The target is the glycine cleavage system protein GcvH from an unclassified Caballeronia, and the binder is an antibody Fv (HC and LC, each numbered sequentially from its first residue).

Target: MDFPQELRYTASHEWIRVEPDGIAAIGLTSHAGEALGDIVFVELPNVGADVTAGLACALVESVKAASDIYAPLTGKVTAINETVKNSPDTMMEAPYENWLFKISFDGEQQLAPLLSADDYAHGLE

Starting Fv: VH: QVQLVQSGAEVKKPGSSVKVSCKASGGVFSAYAISWVRQAPGQGLEWMGGIIIDYGTANYAQKFQGRVTITADESTSTAYMELSSLRSEDTAVYYCARGRRSDILNLTLAGYYMDIWGQGTTVTVSS VL: QSALTQPASVSASPGQSITISCTGTSSDIGNYKYVSWYQQHPGKAPKLLIFDVSQRPSGVSHRFSGSKSGNTASLTISGLQAEDEADYYCSSSNSNDEVVFGTGTKVTVL

This is the structural model for those sequences.
Amino acid sequence: MDFPQELRYTASHEWIRVEPDGIAAIGLTSHAGEALGDIVFVELPNVGADVTAGLACALVESVKAASDIYAPLTGKVTAINETVKNSPDTMMEAPYENWLFKISFDGEQQLAPLLSADDYAHGLE
Amino acid sequence: QVQLVQSGAEVKKPGSSVKVSCKASGGVFSAYAISWVRQAPGQGLEWMGGIIIDYGTANYAQKFQGRVTITADESTSTAYMELSSLRSEDTAVYYCARGRRSDILNLTLAGYYMDIWGQGTTVTVSS
Amino acid sequence: QSALTQPASVSASPGQSITISCTGTSSDIGNYKYVSWYQQHPGKAPKLLIFDVSQRPSGVSHRFSGSKSGNTASLTISGLQAEDEADYYCSSSNSNDEVVFGTGTKVTVL
Repeated sequence: MDFPQELRYTASHEWIRVEPDGIAAIGLTSHAGEALGDIVFVELPNVGADVTAGLACALVESVKAASDIYAPLTGKVTAINETVKNSPDTMMEAPYENWLFKISFDGEQQLAPLLSADDYAHGLE
Repeated sequence: QVQLVQSGAEVKKPGSSVKVSCKASGGVFSAYAISWVRQAPGQGLEWMGGIIIDYGTANYAQKFQGRVTITADESTSTAYMELSSLRSEDTAVYYCARGRRSDILNLTLAGYYMDIWGQGTTVTVSS
Repeated sequence: QSALTQPASVSASPGQSITISCTGTSSDIGNYKYVSWYQQHPGKAPKLLIFDVSQRPSGVSHRFSGSKSGNTASLTISGLQAEDEADYYCSSSNSNDEVVFGTGTKVTVL
């Protein structure tokens, strides 16, 4: 199971792509997708909402399970992926391209607790 | 909007059985668990058992093992709790509650929390 | 398994903060993060306030917060309001894949 090396990860199976201007794109790993199965619904945070690292801010619902999605960073939601919201069954066709929401965050020190791809993969064993 | 609607109040004699239904609307029924919790008059909440819908297996509190059966029917999005050999101390309000996982990979009932509750069903056991 | 221990009652004036304790053992609260708190008004079904020790579902006031230390979980209600007058129950999963509720706490707003 290969995880993009340029991304950061959480133990709760979110990936993080750091973008310019203190923005991060957030999605679910391919491993989470395999565990969930066919995704039928996502509930994303509202644009402009405040989120806190480690707290639940979204929901994914599949035919097998419904589970919380946790914010990996503290900040403000700047965007949601309307394409994924409207067609959640396609999310796992390209899990590392199909981001769910974006956060504006302050301070690169917030990235320090996030996992590398190697550490994320090692934690799955 | 997610709702759990339970069957109506029942009056039962000691030694009989009761079967309470819990119909879910909204969401994907198979994605959740259903727990059953009772509350005797003036008393606290007491967990009786739960079922993870997709797995179809139930787990019961030791106190109720052998008297309670929890099942689910995916075709009607309805869970059931049947309590047998009723006694007067079984007089209570019986709630169903929907369980949601906090962790994508935790497959045990322990990892579920009760996010939506039914309105309750009063069961009165009297001679 | 014995119920988790809560104080029978707690009271305070509007605007004050209160903390409700919930004490178990290493077979439940001590080893499991699956601690929840429920609010129940008279004649109503319980309502989820907190899951996984400190997680607040959407729609629950920021005045409610949860924490855990050792075998004791705590619910704090800040800025106490009249509507907070209710019964409060903790719950925890245990080593037998069961859910155990606390004894319940009646909160009175003076």

All structures and binding changes here came from computer prediction; nothing was tested in the lab.

### Mutant 1: HC A31M + HC R101Y

A31M in CDR-H1 and R101Y in CDR-H3 were made together on the starting Fv, which served as the first template. This mutant was predicted to bind far worse, so the template stayed. In the template, HC A31 packed against target A65 and A66 and paired backbone to backbone with A66, and HC R101 made a second backbone pairing with A66. The model found no trustworthy placement for the mutant, so no new contacts can be read. The larger methionine may have crowded a tight spot, but the pair can't be separated.

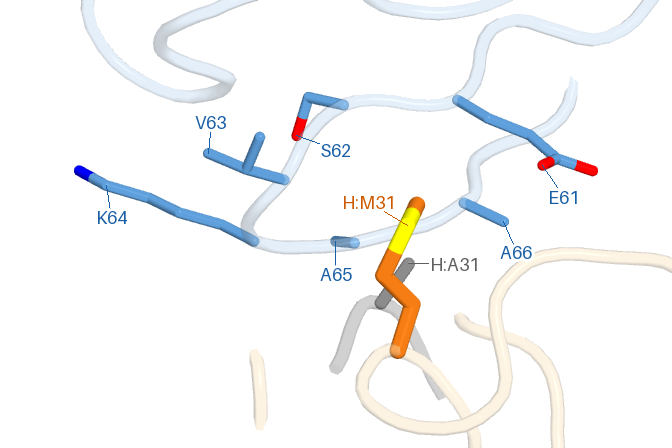
HC A31M near target residues E61 to A66, with the old side chain in gray, the new one in orange and the target in blue. Each close-up shows one of several predicted models, with close polar atoms joined by dashes; the description keeps to bonds found in a majority of the models.

### Mutant 2: HC S102D

This single change put an acid in CDR-H3, and the mutant underperformed the template by a wide margin in silico. The template was kept. HC S102 had given a backbone H-bond to target Y70. No reliable pose came back for D102, so the fate of that bond is unknown. One plausible reason is that aspartate is bulkier than serine and also brings negative charge close to target D68.

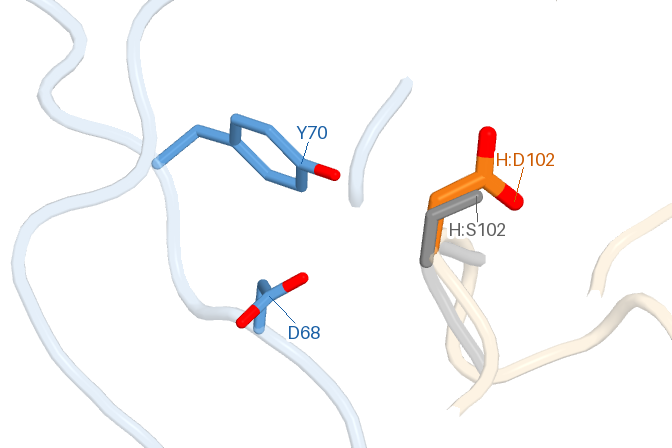
HC S102D, drawn with target residues D68 and Y70.

### Mutant 3: HC A31V + HC D103M

A31V in CDR-H1 was combined with D103M in CDR-H3, and the modelled interaction got much weaker. The template carried on unchanged. A31 was the small residue set against target A65 and A66, while D103 sat at the edge of the interface, with only marginal contact to S67. The prediction was again too uncertain to show new contacts. Valine's extra bulk at 31 is a possible cause, though D103M could have contributed.

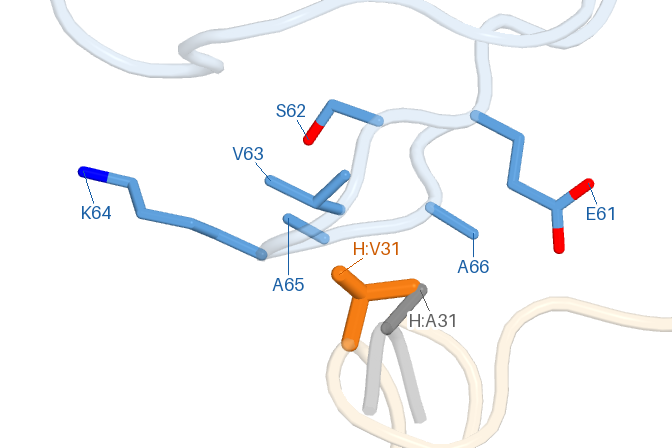
HC A31V laid onto the earlier design's pose, with target residues E61 to A66.

### Mutant 4: HC L105E

Here a greasy CDR-H3 side chain became an acidic one, and predicted binding was essentially unchanged, so the template was retained. HC L105 had packed on target H13 and A35. E105 instead sat against H31 and H-bonded to it, while the backbone pairing between HC R101 and target A66 disappeared. The new polar contact with histidine probably made up for the lost hydrophobic packing without adding anything beyond it.

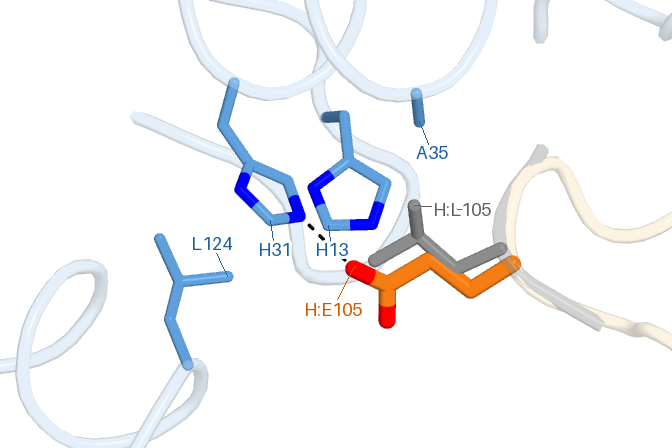
HC L105E, with target residues H13, H31, A35 and L124.

### Mutant 5: HC V28Y

With a tyrosine in place of valine in CDR-H1, the mutant was a better predicted binder and became the new template. HC V28 had packed on target E61 and V63 and made a backbone H-bond to E61. In the new model Y28 packed on V40 and E61, without that H-bond. Elsewhere, HC R101 gained a backbone pairing with D68, and HC I104 lost its backbone H-bond to S67. The likely benefit is size: tyrosine's larger aromatic side chain could reach hydrophobic V40.

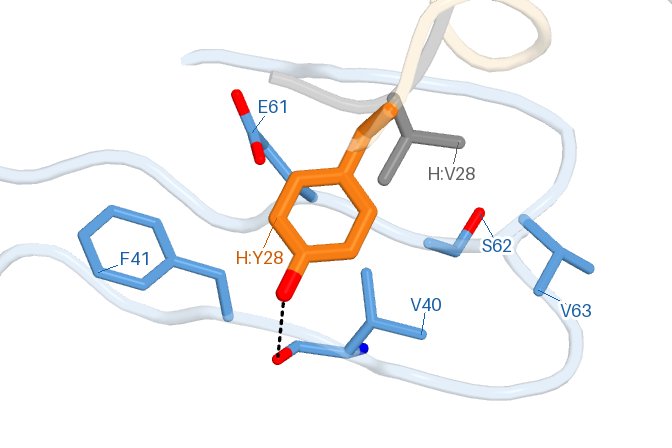
HC V28Y, with target residues V40, F41, E61, S62 and V63.

### Mutant 6: HC L105I

Swapping one hydrophobic CDR-H3 residue for another of equal size outperformed the template in silico, and I105 was carried forward. In the Y28 template, L105 packed on target H13 and H31; I105 kept both and added A35. HC R101 also packed on A65 but lost its backbone pairing with D68. Isoleucine's different branching may simply have suited this patch better.

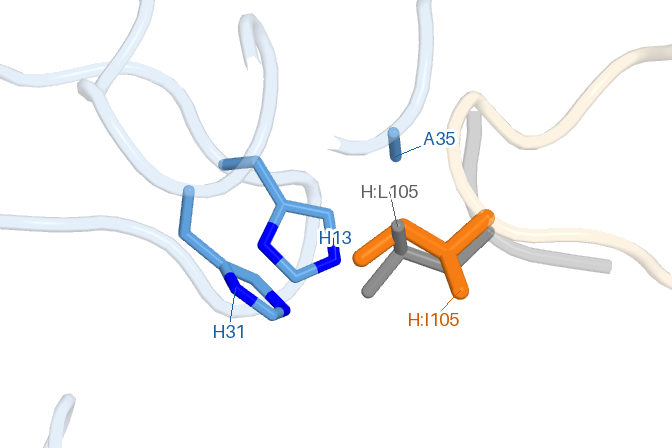
HC L105I, with target residues H13, H31 and A35.

### Mutant 7: HC S102L + HC D103S

Two neighbouring CDR-H3 residues changed at once, and predicted binding was sharply reduced. The template stayed in place. S102 supplied the backbone H-bond to target Y70, and D103 was still only marginally in contact with S67. No dependable pose emerged. Leucine is much larger than serine, which makes S102L a reasonable suspect, but this mutant alone can't show which change did the harm.

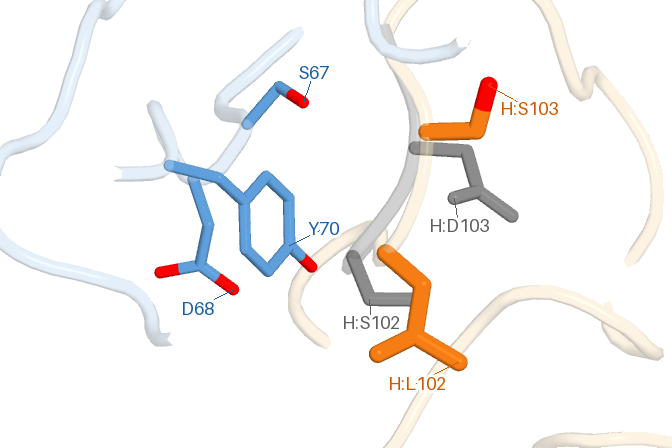
HC S102L and D103S, with target residues S67, D68 and Y70.

### Mutant 8: HC S102K + HC I104F

This CDR-H3 pair was a far poorer predicted binder than the template, which was kept. K102 packed on target Y70, but the backbone H-bond from position 102 was gone. F104 still packed on A32, L36 and S67, trading L28 for A35. LC Q55 picked up packing on A56, while HC Y28 lost its packing on E61 and HC R101 lost its contacts with S67. Both new side chains were larger, so a disturbed fit is a fair guess, with the blame unassigned.

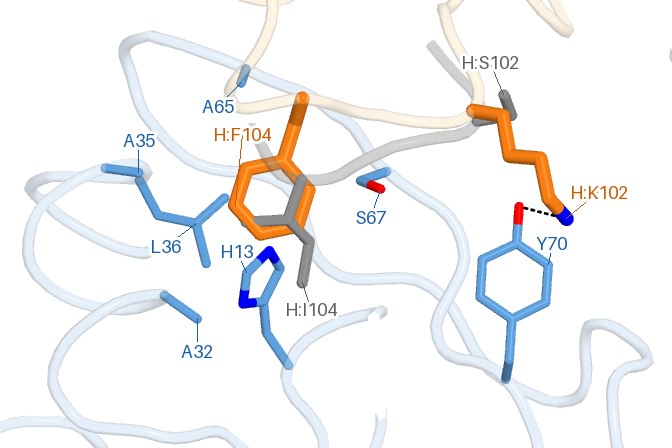
HC S102K and I104F, with target residues H13, A32, A35, L36, A65, S67 and Y70.

### Mutant 9: HC S30A + HC I105H

S30A in CDR-H1 and I105H in CDR-H3 went in together, and the modelled interaction became much weaker. The template remained. S30's side chain had H-bonded to the backbone of target V63, a bond alanine cannot make; A30 was left with marginal contact to V63 and K64. H105 packed on and H-bonded to H13 and H31 but gave up A35. HC Y28 also lost packing on E61, and HC R101 lost contacts with A65 and S67. Losing S30's H-bond and I105's hydrophobic packing may both have mattered.

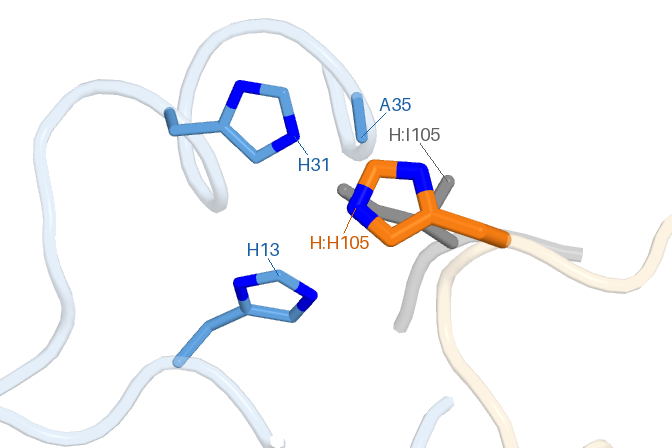
HC I105H, with target residues H13, H31 and A35.

### Mutant 10: HC I104L + LC Q55W

One change fell in CDR-H3 and the other in CDR-L2, and the combination was predicted to bind far worse. The template was not replaced. HC I104 had packed on target L28, A32, L36 and S67. LC Q55 had H-bonded through its side chain to the backbone of G54 and A56 and packed on L55 and Y70. No usable pose was returned. Tryptophan can't reproduce glutamine's paired polar contacts, which may be part of the answer, but I104L was not tested separately.

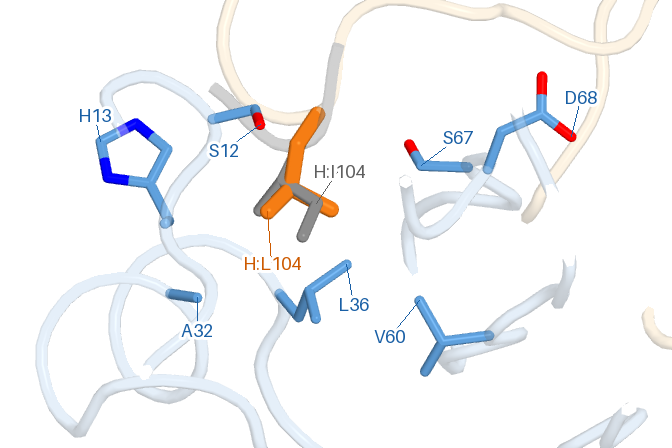
HC I104L, with target residues S12, H13, A32, L36, V60, S67 and D68.

### Mutant 11: HC D54M

This change removed an acid from CDR-H2, and the mutant underperformed the template in silico, though less drastically than many others. The template held. Both D54 and M54 packed on target K64. The obvious difference is charge: aspartate suits a lysine neighbour, and methionine offers none. HC Y28 also lost its packing on E61 and HC R101 its contacts with S67, although R101 regained a backbone pairing with D68.

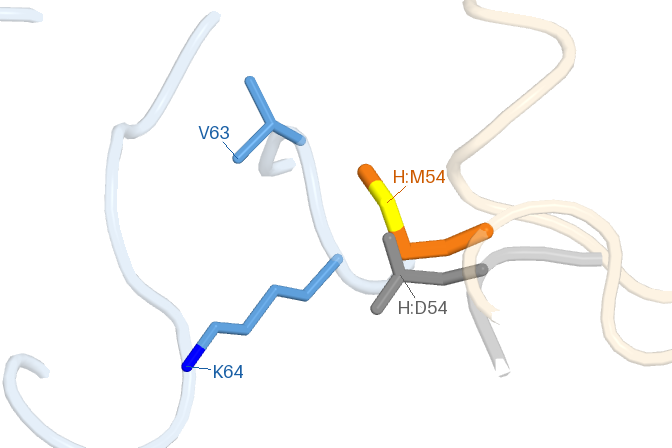
HC D54M, with target residues V63 and K64.

### Mutant 12: LC F51R

A framework phenylalanine on the light chain became arginine, and predicted binding fell heavily, leaving the template as it was. F51 had packed on target D68. R51 formed a salt bridge with D68 and an H-bond to Y70, which looks good on paper. However, LC Q55 lost its packing on Y70, HC I105 lost A35 and HC R101 lost S67. The larger, charged side chain may have disturbed its surroundings by more than its new bonds repaid.

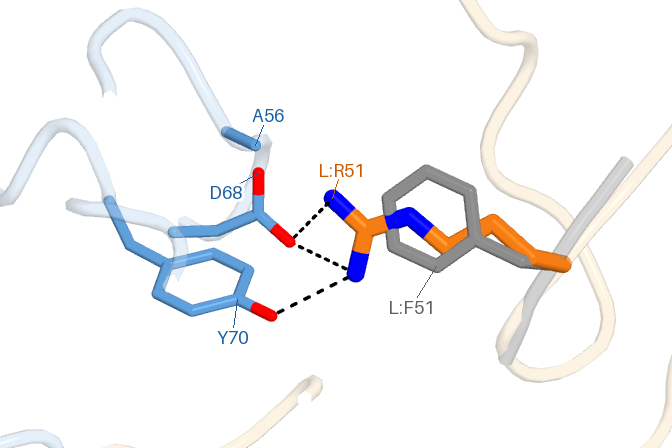
LC F51R, with target residues A56, D68 and Y70.

### Mutant 13: HC D103E + HC Y113M

Two CDR-H3 changes were made together, and the modelled interaction got stronger, so both entered the template. E103 stayed as marginal to target S67 as D103 had been. Y113 had H-bonded to D68, and M113 only grazed it. Meanwhile HC R100 packed on D68, and HC R101 and I104 each gained a backbone H-bond to S67; packing was lost from Y28 to E61, A31 to A66 and R101 to A65. The direct contacts don't explain the gain, and neither change can claim it alone.

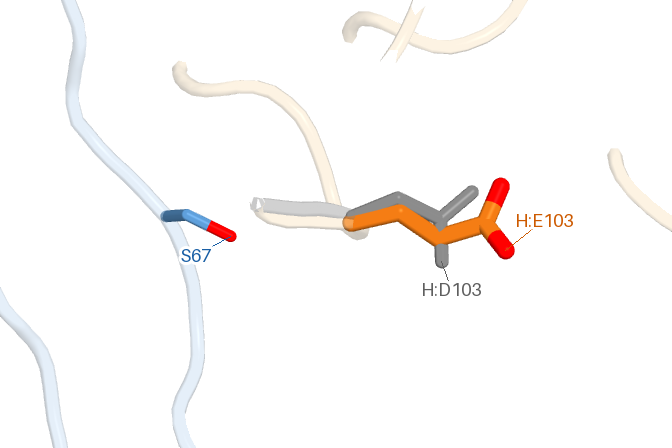
HC D103E, with target residue S67.

### Mutant 14: HC Y32R

This CDR-H1 change swapped an aromatic residue for a positive charge, and the mutant was a far poorer predicted binder. The template survived. Y32 had H-bonded to target E61 and packed on E61 and A66. Arginine might seem a natural partner for glutamate, yet no convincing pose appeared. Perhaps charge could not replace the aromatic surface resting on A66.

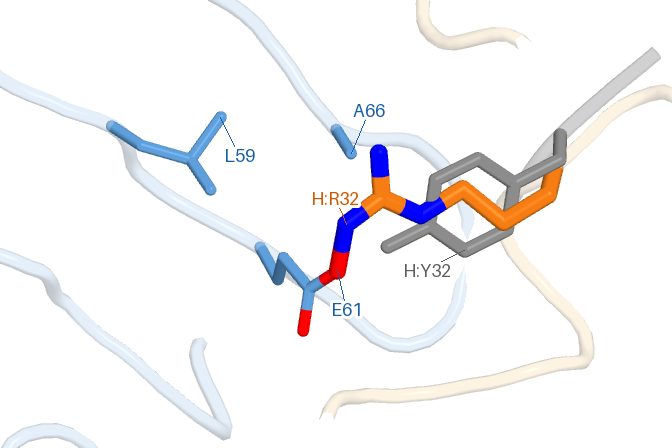
HC Y32R, with target residues L59, E61 and A66.

### Mutant 15: HC S102L

This time S102L was made alone, on the template carrying E103 and M113, and it was predicted to bind far worse. The template was kept. L102 retained the backbone H-bond to target Y70, and HC R101 even gained packing on A65 and S67. But LC Q55 lost its H-bond to the backbone of G54 and its packing on Y70. Leucine's bulk probably disrupted the neighbouring light-chain contacts.

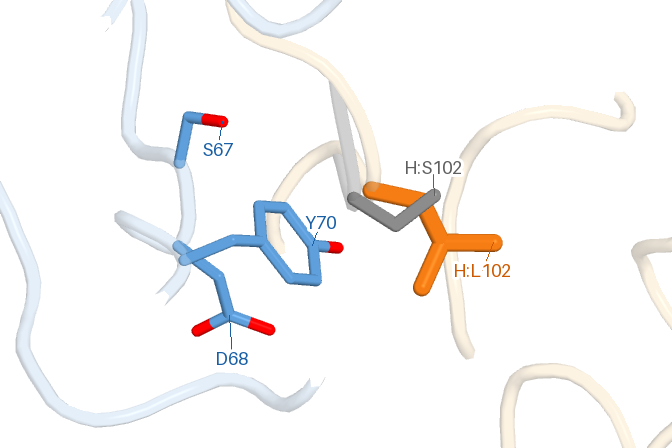
HC S102L, with target residues S67, D68 and Y70.

### The final design and what this target wants

The best design was the template after mutant 13, with HC V28Y, L105I, D103E and Y113M. It was predicted to bind far better than the starting Fv.

Final Fv: VH: QVQLVQSGAEVKKPGSSVKVSCKASGGYFSAYAISWVRQAPGQGLEWMGGIIIDYGTANYAQKFQGRVTITADESTSTAYMELSSLRSEDTAVYYCARGRRSEIINLTLAGYMMDIWGQGTTVTVSS VL: QSALTQPASVSASPGQSITISCTGTSSDIGNYKYVSWYQQHPGKAPKLLIFDVSQRPSGVSHRFSGSKSGNTASLTISGLQAEDEADYYCSSSNSNDEVVFGTGTKVTVL

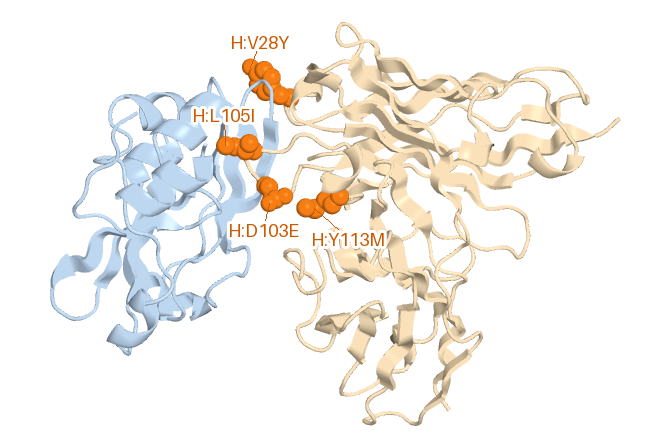
The whole complex, with the target in pale blue, the binder in pale orange and the side chains that differ from the start as orange spheres.

The predictions favor a binder that lays CDR-H1 and CDR-H3 along target residues E61 to Y70. In CDR-H1, a large aromatic at HC 28 suits V40 and V63, and tyrosine at 32 serves E61 and A66 where arginine failed. Position 31 seems to want a small residue beside A65 and A66, though both larger versions were tested with a second change.

In CDR-H3, keep HC 102 small: aspartate and leucine each failed alone, and lysine failed in a pair. A hydrophobic residue suits 105, next to H13, H31 and A35; isoleucine beat leucine, glutamate merely matched leucine, and histidine did poorly alongside S30A. I104 fills the pocket of L28, A32 and L36, and its replacements lost only in pairs, so that lesson is tentative. So is the benefit of E103 and M113, which were never separated. R100, in a salt bridge with D68, was never varied.

Around the edges, an acid at HC 54 suits K64, and LC F51 is best left aromatic, since even a new salt bridge to D68 didn't rescue arginine. LC Q55 is worth keeping for its polar contacts with G54 and A56, although its only replacement was tested in a pair. The broadest caution is against judging a change by its own new contacts: several mutants gained a bond and were still predicted to bind worse.